Engineer: The target is a heme-binding protein from an unclassified Bradyrhizobium.

Target sequence: MSEQTRPLAYGVPITLSRAKELAGTAVNEATRRGWTFSIAITDPNGDLVYLERMDDTHLASWMIAIEKARTAARFRRPTKAFFDLVEAGRVYITTLTPGLVAVPGGVPIVEDGKIIGAIGTSGGTGEQDEIVALSAVASLT

Starting nanobody, numbered sequentially along the chain: QVQLVESGGGLVQPGRSLRLSCAASGYNLLFAELAWYRQAPGKQRELVASINYEGITEYADSVKGRFTISRDNGKNTVYLQMNSLKPEDTAVYYCNVRLLDYWGQGTQVTVSS

The two are predicted to dock like this:
């Protein structure tokens, strides 16, 4: 079998209750590290379900978090994948859709092997954003 | 709680092979970058191999051509195939989720004649 794998299928959209739980995990991780972030949770189409903006995070962060989550949901992959392509010189990847974010911090949320939404985080460096996003996505299966 | 459990270590003669496994629970490895590190007695822990979620790998120069990292997302497991083992490969081997400070407890590999 090829090392390339097929993207996961979309599943039943994340509930608000579940979204709040994941965002809480992200906020706890950021707080433990002394960071402030905006945290966005979207459904599989990339439409916003829940947004939390921590006090003192920079004011651009909420929109960036939303667009990271949307990118991750619609492309079924972490936004780090686009960052890596741009770093390799393939800057044209940023023109695929309006609002595509090629900066780490967007990660699909997977439950029972299906994508039920995505999380997006913004407020620090790309690496800091990704740490918080990855920490928040709990293993569901 | 996130747990990483390494297995497959042991005592082998030089030139032989071992396959290490690292199974994760409490965290889905699907989008993670995974790594194997090793620490020999009296030495610093060093990166051996890494694999990102797309399957792109990197290797330390000392193991290139001999070791192969792979992942099985369906089993939430990462592997290290170690061929042509040398005494200098003797170490405790740890799996790690990069960027996050999640480490296994390690598995001993001893290569001795």
């Amino acid at each position: 079998m090829s090392e390339q794998t097929r993207p996961l299928a979309y599943g039943v959209p994340i509930t608000l209750s579940r979204a709040k739980e994941l965002a809480g995990t992200a906020v706890n991780e950021a707080t433990r590290r002394g960071w402030t972030f905006s945290i966005a949770i979207t459904d599989p189409n990339g439409d916003l379900v829940y947004l939390e903006r921590m006090d003192d995070t920079h004011l651009a962060s909420w929109m960036i978090a939303i667009e990271k989550a949307r990118t991750a949901a619609r492309f079924r992959r972490p936004t780090k994948a686009f960052f890596d392509l741009v770093e390799a010189g393939r800057v044209y990847i940023t023109t695929l859709t309006p609002g595509l974010v090629a900066v780490p911090g967007g990660v699909p949320i997977v439950e029972d092997g299906k994508i039920i939404g995505a999380i997006g985080t913004s407020g620090g460096t790309g690496e800091q954003d990704e740490i918080v996003a990855l920490s928040a996505v709990a293993s569901l299966t | 709680q996130v747990q990483l459990v390494e297995s497959g270590g042991g005592l082998v003669q030089p030139g032989r092979s071992l396959r290490l496994s690292c199974a994760a629970s409490g965290y889905n490895l699907l989008f993670a970058e995974l790594a194997w590190y090793r620490q020999a007695p009296g030495k610093q822990r060093e990166l051996v191999a890494s694999i990102n979620y797309e399957g792109i790998t990197e290797y330390a120069d000392s193991v290139k051509g001999r070791f192969t990292i792979s992942r099985d997302n369906g089993k939430n497991t990462v592997y290290l195939q170690m061929n042509s083992l040398k005494p200098e490969d003797t170490a405790v081997y740890y799996c790690n989720v990069r960027l996050l400070d999640y480490w296994g407890q390690g598995t001993q590999v001893t290569v001795s004649s």

Analyst: All structures and binding effects here are model predictions, not experimental findings.

Engineer: Classify the effect on binding of L to K at position 99, in the binder's CDR3.

Analyst: Predicted unchanged. Leucine rests against the target's E127 and E130. Lysine forms a salt bridge with E130 but also brings its positive charge near the target's K80, so attraction and repulsion may cancel. The starting design remains the template.

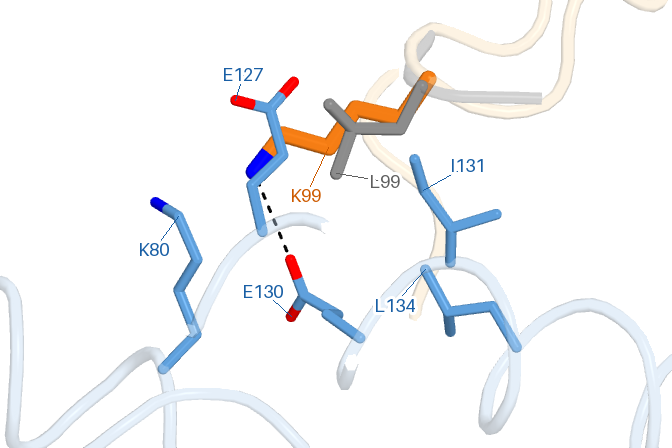
L to K at position 99 near target K80, E127 and E130, with the old side chain gray, the new one orange and target residues blue. Dashes in these pictures mark polar contacts in a single prediction; the discussion ignores those that don't recur across predictions.

Engineer: Identify the impact of A to L at position 32, in CDR1.

Analyst: Predicted binding strength increases. Alanine has no consistent contact, whereas leucine reaches the target's L134, probably burying more nonpolar surface. Nearby, binder Y27 gains contact with target S139 and binder N28 forms a backbone-to-backbone hydrogen bond with target A138, while binder L30 leaves target L8. This variant becomes the template.

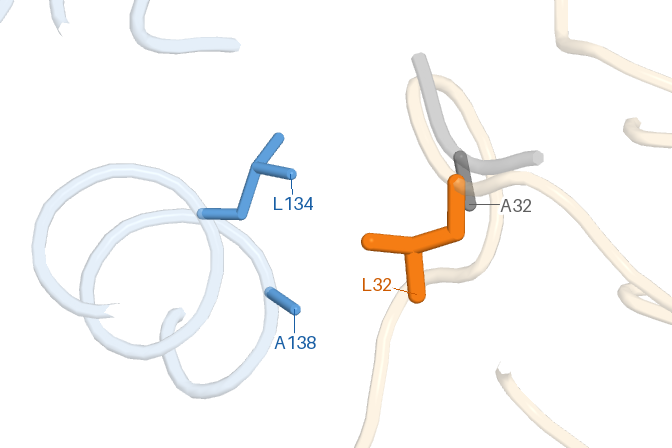
A to L at position 32, with target L134 and A138.

Engineer: How does Y to W at position 53, in CDR2, change affinity?

Analyst: The prediction leaves it about the same. Tyrosine lies against the target's P78, and tryptophan extends that contact to R77. Either ring can cover the proline, and the extra reach seems to add little. The template keeps tyrosine.

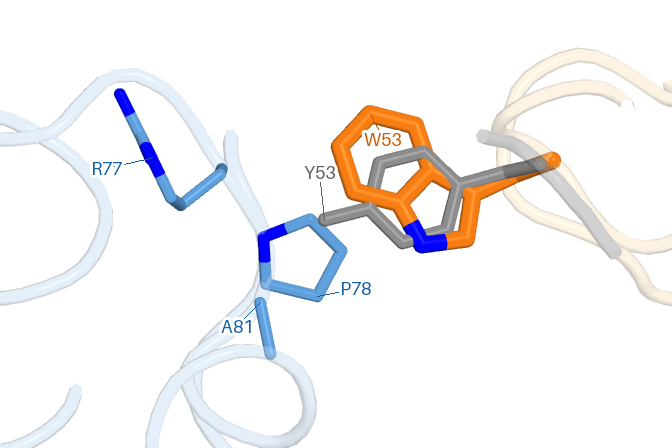
Y to W at position 53, with target R77, P78 and A81.

Engineer: Does binding shift with E to Q at position 54, also in CDR2?

Analyst: It shows no real shift in the model. Glutamate has no lasting contact, and glutamine only grazes the target's A81. Removing a charge this peripheral apparently matters little, so glutamate stays.

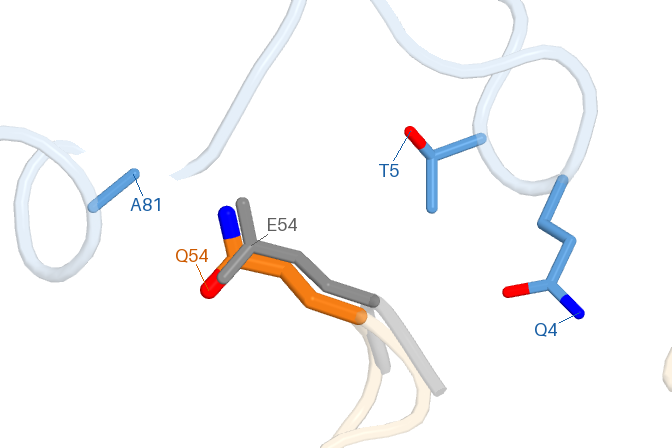
E to Q at position 54, with target Q4, T5 and A81.

Engineer: Tell me whether F to W at position 31, in CDR1, improves affinity.

Analyst: Yes, predicted affinity improves. Phenylalanine sits against the target's loop residue P78 and strand residues V107, P108 and V110. Tryptophan keeps all of these, reaches R77 and hydrogen-bonds to the backbone of P108. Its broader ring and its NH donor, which phenylalanine lacks, likely suit a nonpolar patch with an available backbone carbonyl. W31 joins L32 in the template.

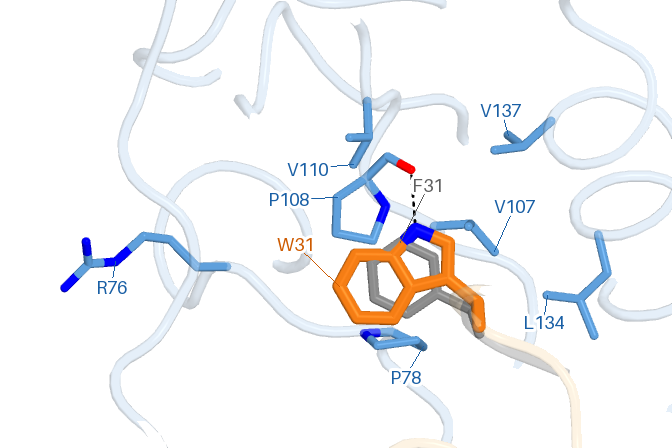
F to W at position 31, with target P78, V107, P108 and V110.

Engineer: How would you classify G to T at position 26, in CDR1?

Analyst: Computed binding is unchanged. Glycine brushes the target's A138 and S139, and threonine adds only a faint contact with T141. Such glancing contacts probably bury too little surface to matter. Glycine stays.

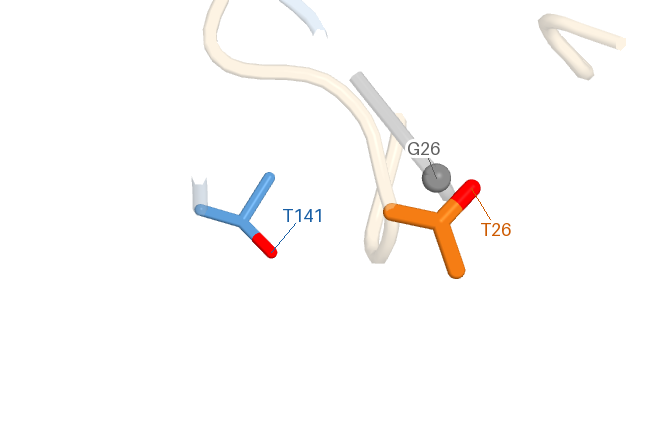
G to T at position 26, with target T141.

Engineer: What is the impact of Y to W at position 102, in CDR3?

Analyst: Modelled binding strength is essentially unaffected. Tyrosine skims the target's S135, while tryptophan settles against A138. Meanwhile, binder Y27 loses a hydrogen bond to S135. These changes may offset each other, or both may be minor. The substitution is not kept.

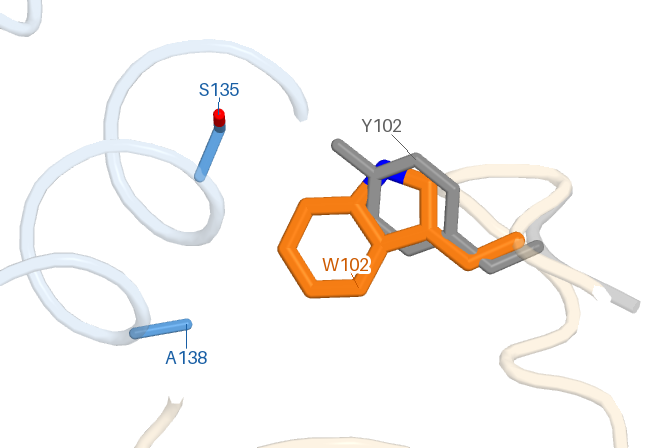
Y to W at position 102, with target S135 and A138.

Engineer: How does W to L at position 31 change affinity?

Analyst: It lowers predicted affinity. Leucine retains only the target's P108, giving up R77, P78, V107, V110 and the backbone hydrogen bond. Being hydrophobic is apparently not enough here, since leucine is too small to span the patch and has no side-chain donor. W31 stays.

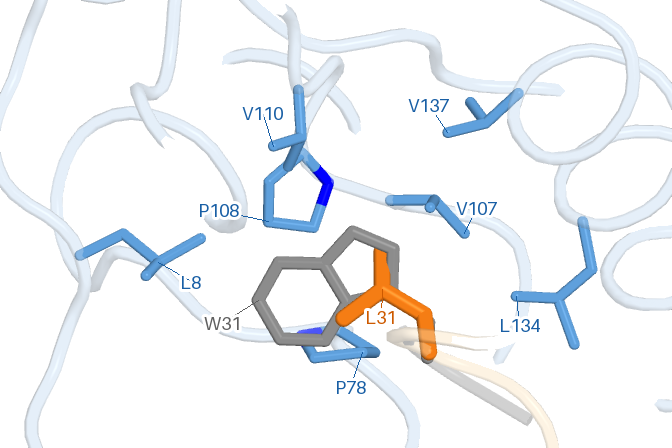
W to L at position 31, with target P78, V107, P108 and V110.

Engineer: Which way, if any, does binding shift with L to F at position 32?

Analyst: It shifts downward in the prediction. Phenylalanine keeps leucine's contact with target L134 and adds A138. Binder W31 also gains L134, while binder L100 loses target S135. The added contacts don't explain the drop, though a rigid ring may fit against this helix less comfortably than a branched chain. The template retains leucine.

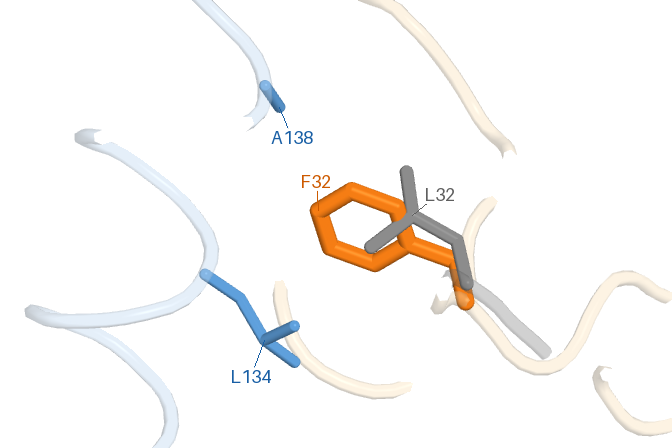
L to F at position 32, with target L134 and A138.

Engineer: Does L to F at position 99 improve affinity?

Analyst: No, predicted affinity drops. In the current template, leucine nestles against the target's E127, E130 and I131. Phenylalanine loses E130 and makes only light contact with R33, E127 and I131, although binder L32 gains target A138. Since lysine was tolerated, this site may prefer a flexible chain to a flat ring. L99 stays.

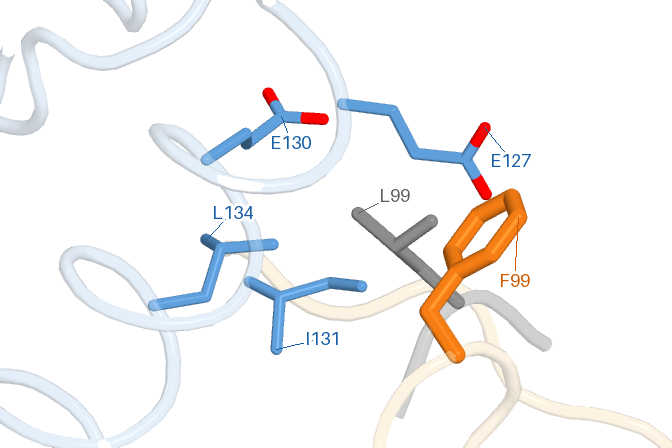
L to F at position 99, with target E127, E130 and I131.

Engineer: Classify the effect of L to Q at position 100, in CDR3.

Analyst: Predicted unchanged. Leucine leans on the target's I131 and S135. Glutamine instead hydrogen-bonds to S135 and the backbone of I131. Those bonds plausibly just repay the lost packing and the cost of taking an amide out of water. Leucine is retained.

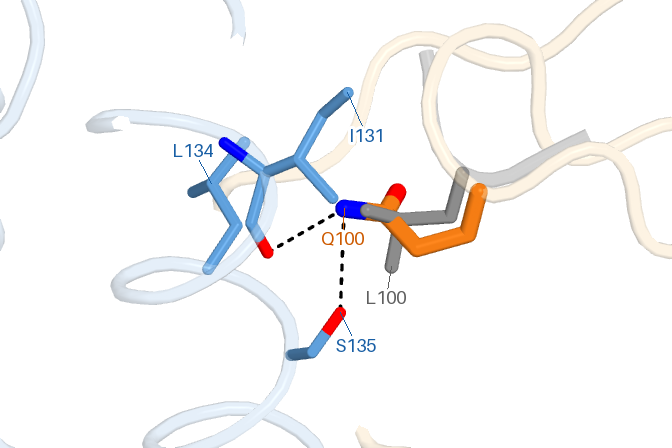
L to Q at position 100, with target I131, L134 and S135.

Engineer: Identify the impact of Y to V at position 27, in CDR1.

Analyst: Computed binding strength increases. Tyrosine hydrogen-bonds to the target's S135 and contacts A138 and S139, while valine keeps only A138. The contacts alone don't account for the gain. Perhaps a compact side chain lets the loop sit more easily against the end of the helix. V27 enters the template alongside W31 and L32.

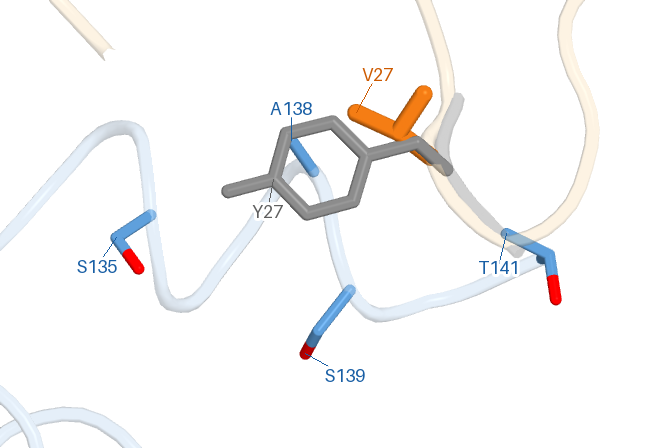
Y to V at position 27, with target S135, A138 and S139.

Engineer: How does L to Y at position 32 change affinity?

Analyst: It lowers predicted affinity sharply. Tyrosine still contacts the target's L134 and adds a hydrogen bond to its backbone, but binder N28 loses both its packing and its backbone hydrogen bond with target A138. As phenylalanine also fared worse, a ring here may disturb the fit, with tyrosine dislodging the neighboring loop backbone as well. L32 stays.

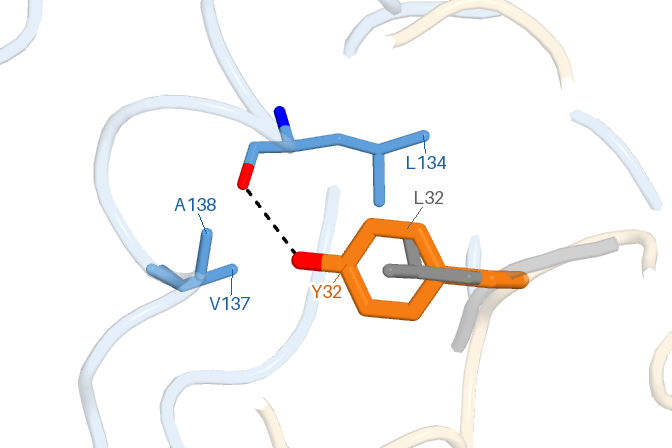
L to Y at position 32, with target L134, V137 and A138.

Engineer: Is there any shift in binding with E to T at position 54?

Analyst: No appreciable shift is predicted. Glutamate has no stable partner, and threonine merely brushes the target's T5. As with glutamine, the side chain seems to lie outside the working interface. The template is unchanged.

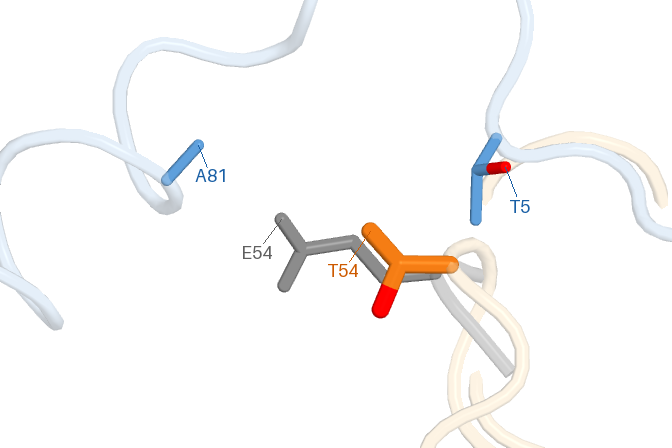
E to T at position 54, with target T5 and A81.

Engineer: Tell me whether Y to F at position 102 improves affinity.

Analyst: No, modelled affinity is steady. In this template, neither ring holds a consistent contact with the target, so the hydroxyl probably has little to contribute. Tyrosine stays.

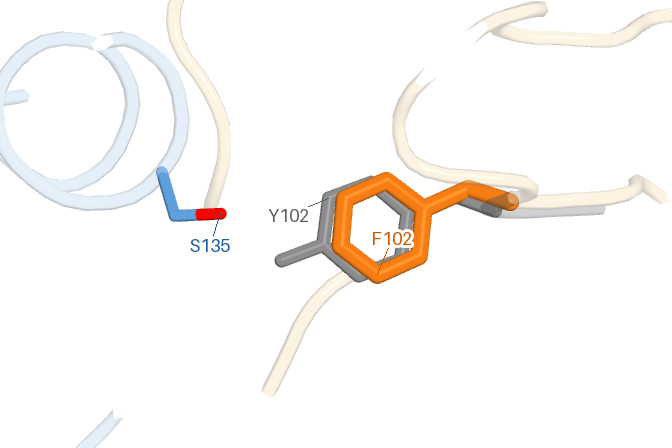
Y to F at position 102, with target S135.

Engineer: Classify the effect of V to H at position 27.

Analyst: Predicted binding is decreased. Histidine keeps valine's contact with target A138 and adds S139, which tyrosine also touched. Both rings fare worse than valine despite reaching further, suggesting that this spot suits something small and nonpolar. V27 stays.

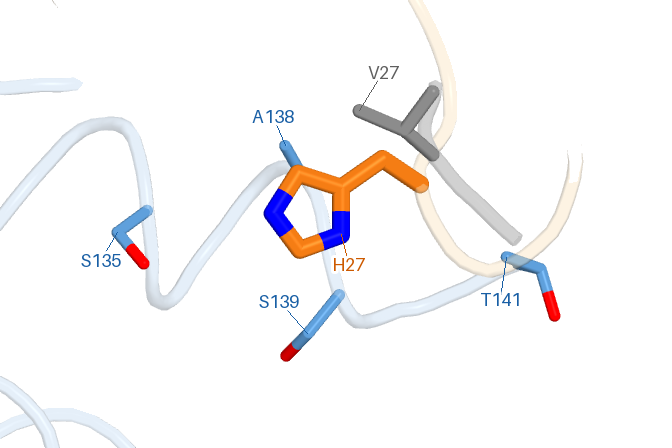
V to H at position 27, with target A138 and S139.

Engineer: Which design comes out best overall?

Analyst: The template with Y to V at position 27, F to W at position 31 and A to L at position 32, all in CDR1. It is predicted to bind far better than the starting design, and its interface is modelled with confidence.

Final sequence: QVQLVESGGGLVQPGRSLRLSCAASGVNLLWLELAWYRQAPGKQRELVASINYEGITEYADSVKGRFTISRDNGKNTVYLQMNSLKPEDTAVYYCNVRLLDYWGQGTQVTVSS

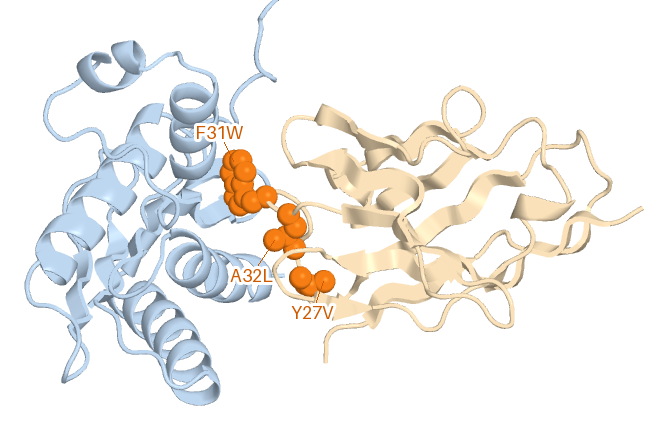
The whole final complex, with the target pale blue, the binder pale orange and side chains that differ from the start as orange spheres.

Engineer: What does this target want from a binder?

Analyst: The predictions favor a close-fitting CDR1. Binder position 31 wants tryptophan, spanning target R77, P78, V107, P108 and V110 and hydrogen-bonding to the P108 backbone. Position 32 wants a medium aliphatic side chain against target L134, and position 27 a compact nonpolar one against A138, with binder N28 keeping its backbone hydrogen bond to that alanine.

Around this core, binder L30 meets target V110, and an aromatic at 53 covers P78. Binder L99 and L100 line the target helix from E127 to S135, with lysine tolerated at 99 and glutamine at 100. The substitutions tried at 26, 54 and 102 make little predicted difference.

The predictions argue against shrinking position 31 and against rings at 27, 32 and 99, especially tyrosine at 32. An added hydrogen bond or salt bridge is not enough by itself, and appears to help only when the surrounding fit is preserved.